Biochemist: A loop lysine on the target, a KOW domain-containing protein from Lachnospiraceae, meets both chains of this antibody Fv. Numbering is sequential along each chain.

Target: MDTLKIYQEYKFKKGGSEFHISEGEKLKVKTDKGIFEGVLTSVGAFGDDFHLDIGDESVKIHCDKVIDIIPV

Starting design: VH: EVQLQESGPGLVKPSETLSLTCTVSGFSLDDDFVSWVRQPPGKGLEWLGVMITASYPRYNSVFKSRLTISKDNSKNQVSLKLSSVTAADTAVYYCARISEYRNAFDYWGQGTLVTVSS VL: DIVLTQSPDSLAVSLGERATINCRASESVTEFGLIFLHWFQQKPGQPPKLLIYRAKKRASGIPDRFSGSGSRTDFTLTISSLQAEDVAVYYCHQDSGYPETFGGGTKVEIK

Computed backbone of the complex, before any changes:
Amino acid sequence: MDTLKIYQEYKFKKGGSEFHISEGEKLKVKTDKGIFEGVLTSVGAFGDDFHLDIGDESVKIHCDKVIDIIPV
Amino acid sequence: EVQLQESGPGLVKPSETLSLTCTVSGFSLDDDFVSWVRQPPGKGLEWLGVMITASYPRYNSVFKSRLTISKDNSKNQVSLKLSSVTAADTAVYYCARISEYRNAFDYWGQGTLVTVSS
Amino acid sequence: DIVLTQSPDSLAVSLGERATINCRASESVTEFGLIFLHWFQQKPGQPPKLLIYRAKKRASGIPDRFSGSGSRTDFTLTISSLQAEDVAVYYCHQDSGYPETFGGGTKVEIK
Repeated sequence: MDTLKIYQEYKFKKGGSEFHISEGEKLKVKTDKGIFEGVLTSVGAFGDDFHLDIGDESVKIHCDKVIDIIPV
Repeated sequence: EVQLQESGPGLVKPSETLSLTCTVSGFSLDDDFVSWVRQPPGKGLEWLGVMITASYPRYNSVFKSRLTISKDNSKNQVSLKLSSVTAADTAVYYCARISEYRNAFDYWGQGTLVTVSS
Repeated sequence: DIVLTQSPDSLAVSLGERATINCRASESVTEFGLIFLHWFQQKPGQPPKLLIYRAKKRASGIPDRFSGSGSRTDFTLTISSLQAEDVAVYYCHQDSGYPETFGGGTKVEIK
């Protein structure tokens, strides 16, 4: 039985970095508090923050804290 | 294997510029941050600054404009300059790495003693 | 600046007994939903060695007698059964806010 599936894809853009990504895919994010590599689990309703699952914890990163970001 | 090694003159005259180099191996300066931390003899640890990108350093404001940190990715080096030194700047100087997924100083250099003596 | 106040300044503990070191931050050390409070061990003539990161997680190769606890502003390093090789100065460190800061240190000795 085919079930309707709905996918959502986000466009991430900063400086020279631009890409599309869905929840469940990996990112590498550089901040002034360190580099986080993890799975995108949610994007804030206002598009100003996002959550990563870094394995043993979940981090919430506000967009204004991002120095560099790439898909992995 | 991750390694950090500080190098530079062990003796600096008052009012001159202290200049040190941290040479790294086993990781990329694009992936991990390197900070400078010092320890005056018999005293505690004092954070100096971190080089996140070539255009995004963070400095301890206690040093005002005396402090400059820079990096050269092609040489795997992070440099420290501290101008107008006094006897209070005598310390062991360390460079230390912030790992990309632990967010803490997981590797340190052995440290180098810099003595400011007239 | 976030001030880290360690207590006690020094501590003498019998072999096999528990050592407890406290670190109080002048403001919360939480960023990104993570606690940016770390513990280091330092022996004479050596660089600091990472013991505990993000308040509670043991660094690689650290014996399970070392543990960290706490939240927000109040943190504790516990050595459950002190060994001779644990004689050192212990520092807490925060990198939640700039400048990064260290506690004043706690010297642990055998009683």

Structural biologist: That is Lys33. Every structure and outcome here is computed, with no experiment to confirm it.

Biochemist: The first trial puts arginine in place of heavy Ile52, which packs on target Asp32, and histidine in place of light Arg54, salt-bridged to target Asp56 and Glu57. How does predicted affinity compare with the parent, our best design so far?

Structural biologist: It falls short, and no reliable pose emerges. Crowding or lost charge pairing could be responsible, but the substitutions cannot be separated.

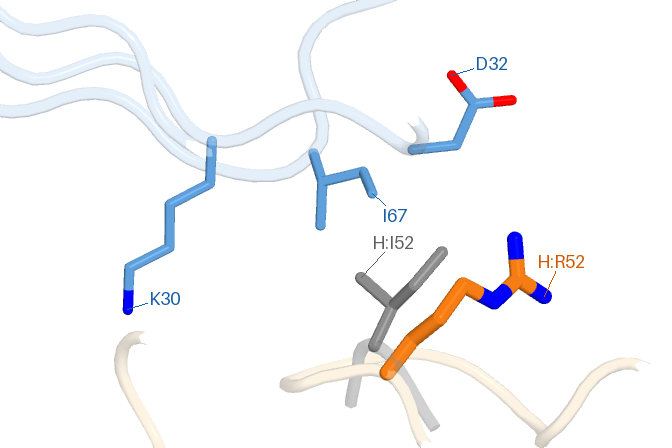
Arginine in place of heavy Ile52 near target Lys30, Asp32 and Ile67, with the old side chain gray, the new orange and target residues blue. The close-ups each come from a single predicted structure, whose polar contacts are dashed; the text goes by what most predictions agree on, which may be fewer bonds.

Biochemist: Light Leu34 rests on target Phe36, Glu57 and Val59. Does phenylalanine there strengthen or weaken predicted binding?

Structural biologist: It weakens it. The complex is too uncertain to interpret, though the ring may be too bulky.

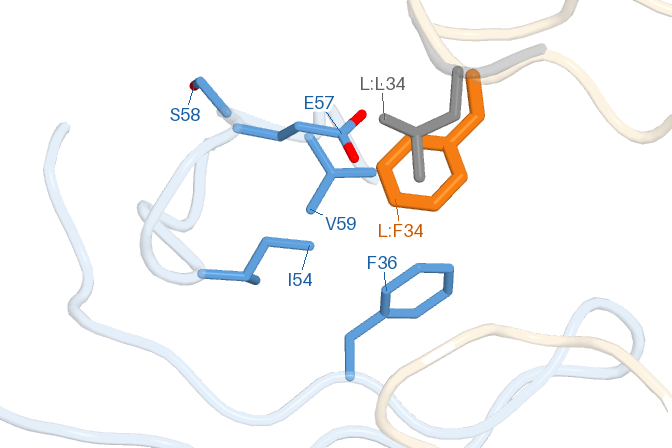
Phenylalanine in place of light Leu34, near target Phe36, Glu57 and Val59.

Biochemist: Heavy Asp31 forms a salt bridge with target Lys28. Is phenylalanine in its place predicted to bind better?

Structural biologist: They are on par. The ring lies against target Lys28 to Lys30 and Asp68 to Ile70, while heavy Glu100 takes over the bridge, perhaps compensating. The parent stays.

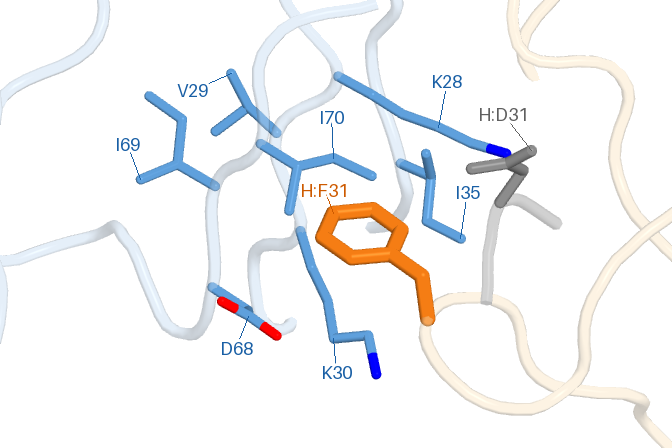
Phenylalanine in place of heavy Asp31, old binder overlaid on the new pose, near target Lys28, Lys30 and Ile69.

Biochemist: Heavy Tyr101, in CDR-H3, has no lasting target contact. Which way would asparagine move binding?

Structural biologist: Sharply upward in the prediction, making this the parent. Asn101 hydrogen-bonds backbone to backbone with target Ile35, bonds to the backbone of Glu37 and packs on Ile54. The smaller polar residue probably lets the loop settle against that strand.

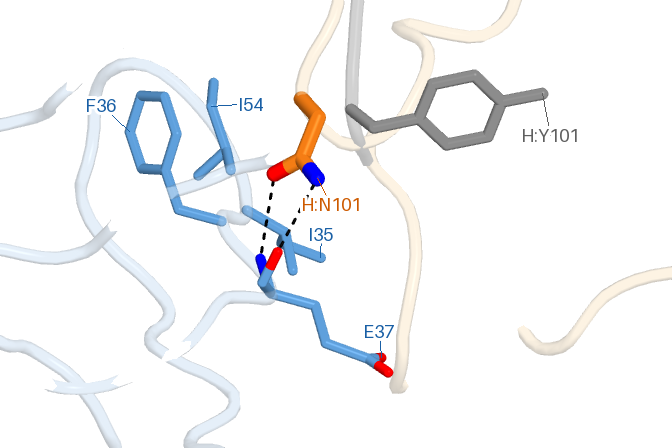
Asparagine in place of heavy Tyr101, beside target Ile35, Glu37 and Ile54.

Biochemist: Heavy Asp30 hydrogen-bonds through its backbone to target Lys30. Is methionine there stronger or weaker?

Structural biologist: Neither, by prediction, so aspartate stays. The bond persists, presumably because it needs no particular side chain.

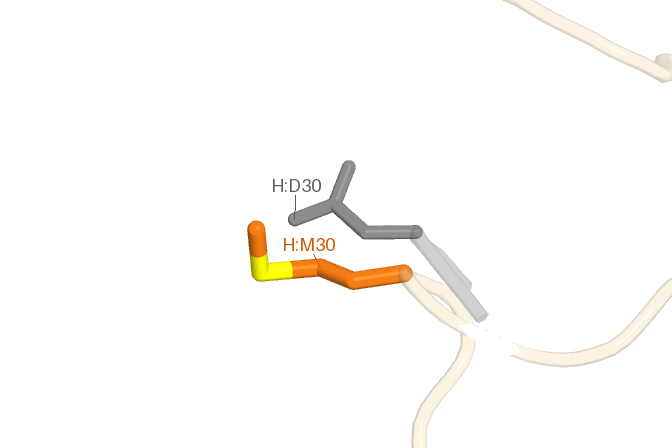
Methionine in place of heavy Asp30, with no target residue close enough to draw.

Biochemist: Light Tyr98 packs on target Asp32 and Lys33 and bonds to the Asp32 backbone. How does histidine compare?

Structural biologist: It closely matches the parent in predicted affinity and is not kept. Histidine only grazes those residues, but heavy Ile52 reaches target Ile67 and light Glu31 reaches Lys33, possibly offsetting the loss.

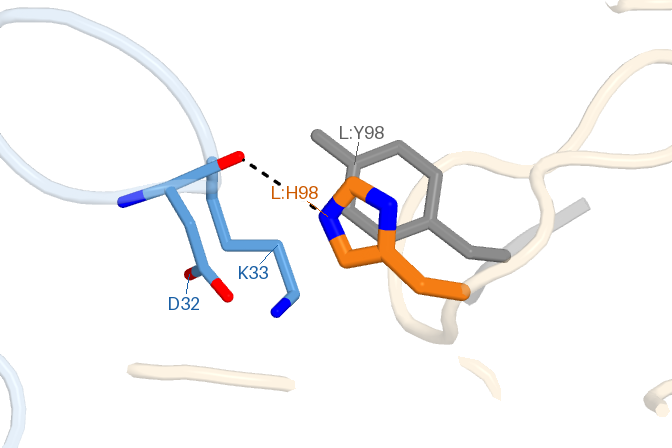
Histidine in place of light Tyr98, near target Asp32 and Lys33.

Biochemist: Heavy Glu100 packs on target Ile35, close to the like charge of Glu37. Does methionine strengthen or weaken binding?

Structural biologist: Predicted binding barely changes, so glutamate stays. Methionine touches both residues without the repulsion, but light Phe32 and Tyr98 lose some packing, which may cancel any benefit.

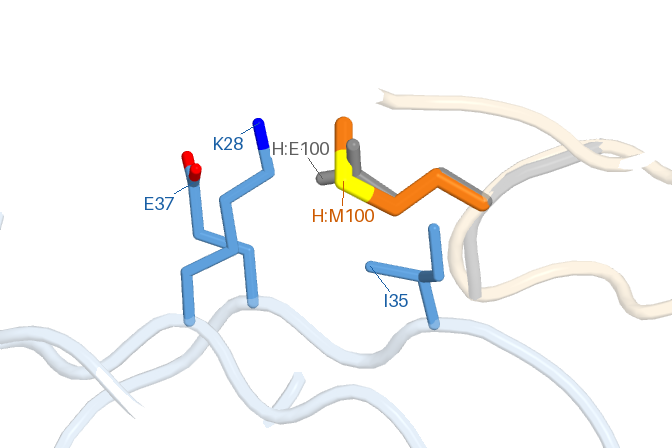
Methionine in place of heavy Glu100, near target Lys28, Ile35 and Glu37.

Biochemist: Light Lys57 makes salt bridges with target Asp56 and Glu57. Is histidine in its place a better binder?

Structural biologist: Yes, by prediction, and it becomes the parent. Histidine packs on Asp56 and hydrogen-bonds to Glu57. With light Arg54 already pairing with those acids, a compact polar ring may serve better than another flexible cation.

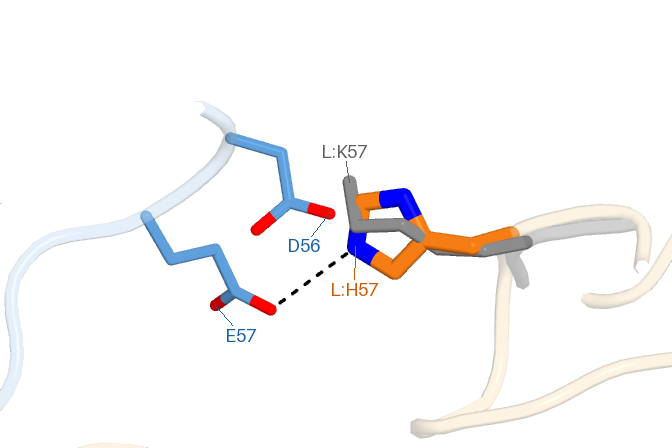
Histidine in place of light Lys57, beside target Asp56 and Glu57.

Biochemist: Next come isoleucine in place of heavy Asn103, which bonds to the target's Lys33 backbone and touches its Phe36, and asparagine in place of light Gly33, which brushes target Glu57 and Ser58. Where does predicted binding go?

Structural biologist: Upward, and both carry forward. Ile103 trades the hydrogen bond for packing on target Lys33, Gly34 and Phe36, while light Asn33 meets target Lys60. Closer packing plausibly helps, though neither substitution can be credited alone.

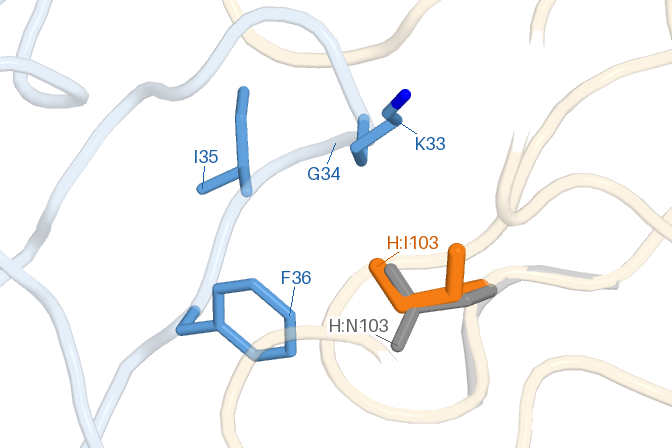
Isoleucine in place of heavy Asn103, against target Lys33, Gly34 and Phe36.

Biochemist: Take alanine in place of heavy Pro57, which has no stable contact, with tryptophan in place of light Phe32, nestled among target Thr31, Lys33, Phe36, Val59 to Ile61 and Lys65. Stronger or weaker?

Structural biologist: The prediction is equivalent, so neither is kept. Alanine stays clear of the target. Tryptophan retains the backbone bond to Lys60 but loses packing there and on Ile61, so the larger ring seems merely tolerated.

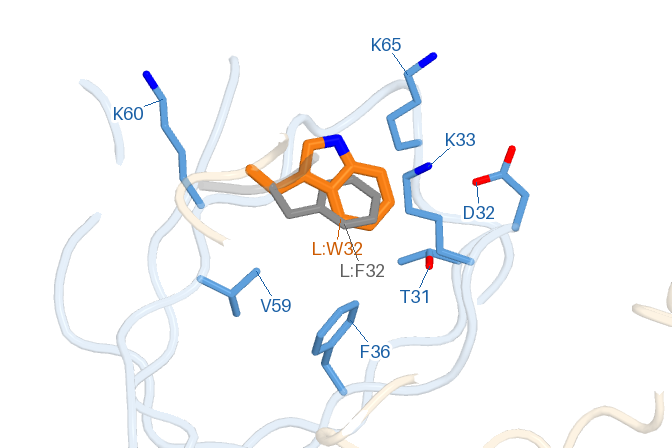
Tryptophan in place of light Phe32, among target Thr31, Lys33, Phe36, Val59, Lys60 and Lys65.

Biochemist: How does the design compare with lysine in place of heavy Arg58, salt-bridged to target Asp32, and arginine in place of heavy Glu100, resting on target Ile35 and Glu37?

Structural biologist: It matches the parent in the prediction and is set aside. Lys58 loses the bridge; Arg100 gains one with Glu37 but approaches the positive target Lys28. These effects may balance.

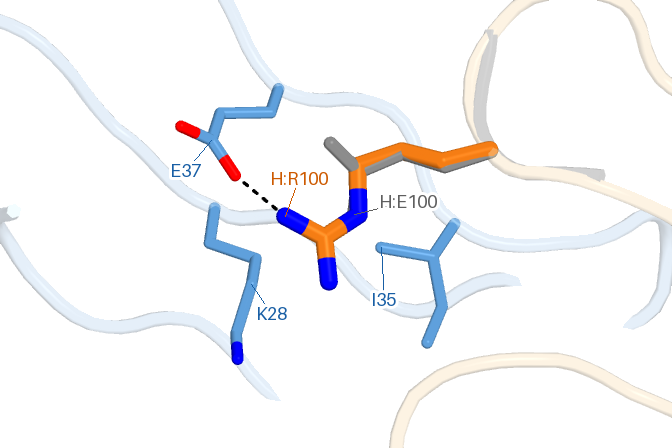
Arginine in place of heavy Glu100, near target Lys28, Ile35 and Glu37.

Biochemist: Light Phe36 packs on target Lys33. Does tryptophan strengthen or weaken predicted binding?

Structural biologist: It weakens it greatly. Tryptophan also reaches the target's Phe36, but heavy Ile103 loses target Gly34, and light Phe32 loses packing on Lys60 and Ile61. The extra bulk probably displaces its neighbors.

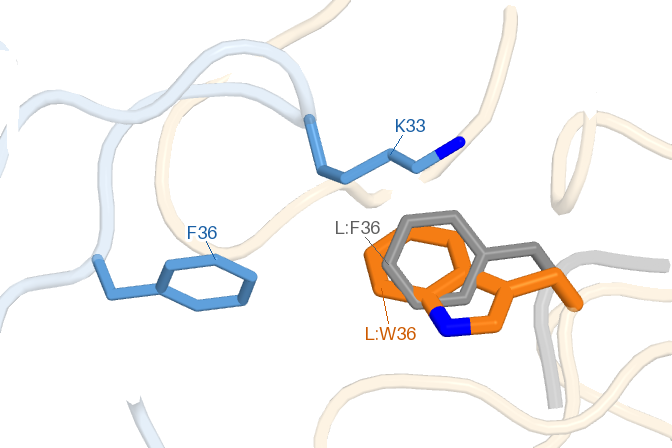
Tryptophan in place of light Phe36, beside target Lys33 and Phe36.

Biochemist: Heavy Ser99 makes no consistent target contact. Is glycine there predicted to bind better?

Structural biologist: No, far more poorly. Glycine makes no contact either, but heavy Arg102 moves onto target Lys33 and Phe36 while heavy Ile103 leaves Gly34 and Phe36. Serine may hold CDR-H3 in shape.

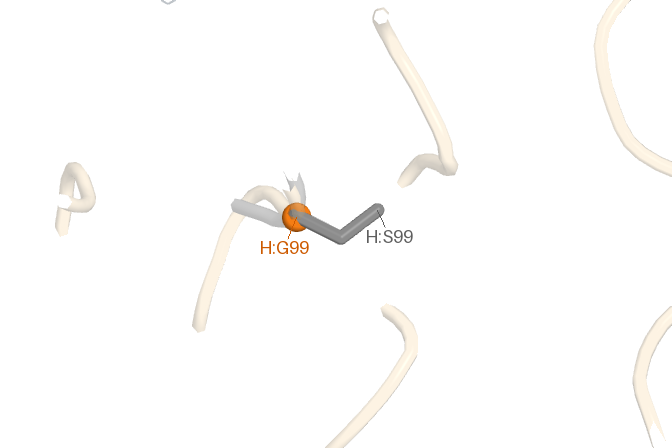
Glycine in place of heavy Ser99, with no target residue close enough to draw.

Biochemist: Consider isoleucine in place of heavy Phe33, which covers target Lys30, Gly34 and Ile35, with glutamine in place of heavy Ile52, against target Asp32. Which way does predicted binding move?

Structural biologist: Steeply downward. Both newcomers scarcely reach the target, heavy Arg58 loses its bridge, and heavy Ile103 loses packing. Removing a flat ring from over the glycine could matter, but so could the glutamine.

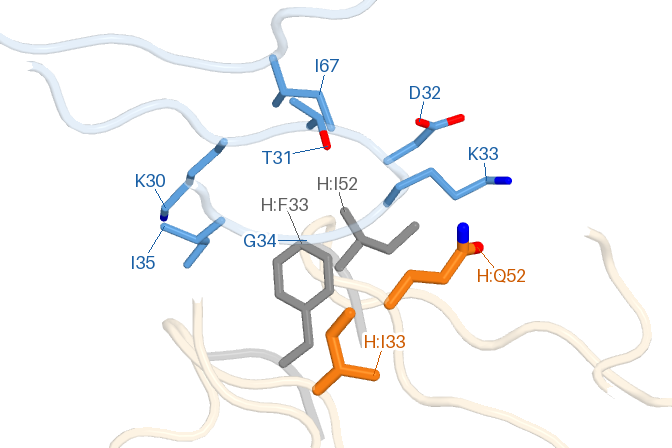
Isoleucine and glutamine in place of heavy Phe33 and Ile52, near target Lys30, Asp32, Gly34 and Ile35.

Biochemist: What about valine in place of heavy Ile52, on target Asp32, with glutamine in place of light Ser96, whose backbone bonds to target Lys33? Stronger or weaker?

Structural biologist: Weaker, as predicted. Glutamine keeps the bond, but valine only skims the target and light Tyr98 loses Lys33. Valine may be too short, though glutamine could share the blame.

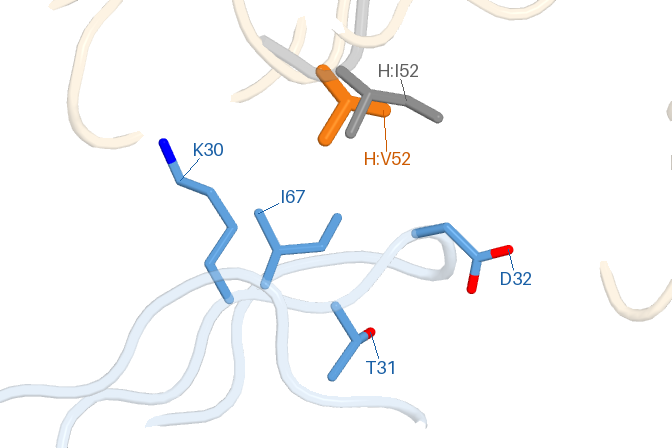
Valine in place of heavy Ile52, near target Lys30, Thr31, Asp32 and Ile67.

Biochemist: Which design is best overall?

Structural biologist: The one carrying heavy Asn101 and Ile103 with light Asn33 and His57. Its modelled interface is confident, and its predicted binding far exceeds the starting design's.

Final design: VH: EVQLQESGPGLVKPSETLSLTCTVSGFSLDDDFVSWVRQPPGKGLEWLGVMITASYPRYNSVFKSRLTISKDNSKNQVSLKLSSVTAADTAVYYCARISENRIAFDYWGQGTLVTVSS VL: DIVLTQSPDSLAVSLGERATINCRASESVTEFNLIFLHWFQQKPGQPPKLLIYRAKHRASGIPDRFSGSGSRTDFTLTISSLQAEDVAVYYCHQDSGYPETFGGGTKVEIK

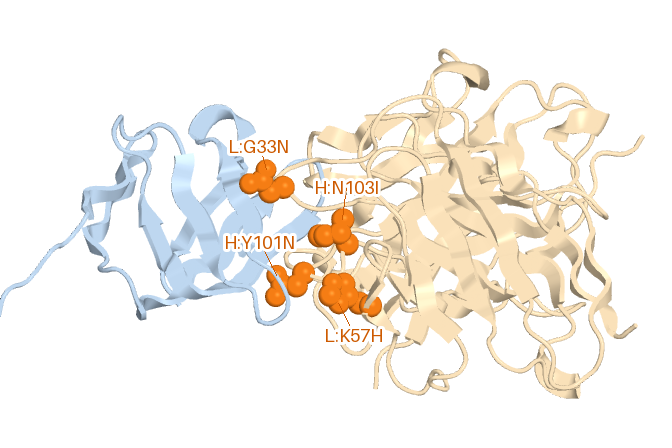
The final complex, target pale blue and binder pale orange, with side chains that differ from the start as orange spheres.

Biochemist: So what does this target want?

Structural biologist: The predictions favor a close fit along target Asp32 to Glu37: asparagine at heavy 101 for backbone hydrogen bonds, an aromatic ring at light 32, and nonpolar packing from heavy Phe33, Ile52 and Ile103 and light Leu34 and Phe36. Target Asp56 and Glu57 suit light Arg54 and His57. Heavy Ile103 and light Asn33 are supported only together, and heavy 30, 31 and 100 look permissive. The predictions discourage larger side chains at light 34 and 36, glycine at heavy 99 and, less certainly, replacing heavy Ile52, which is only ever changed alongside another residue.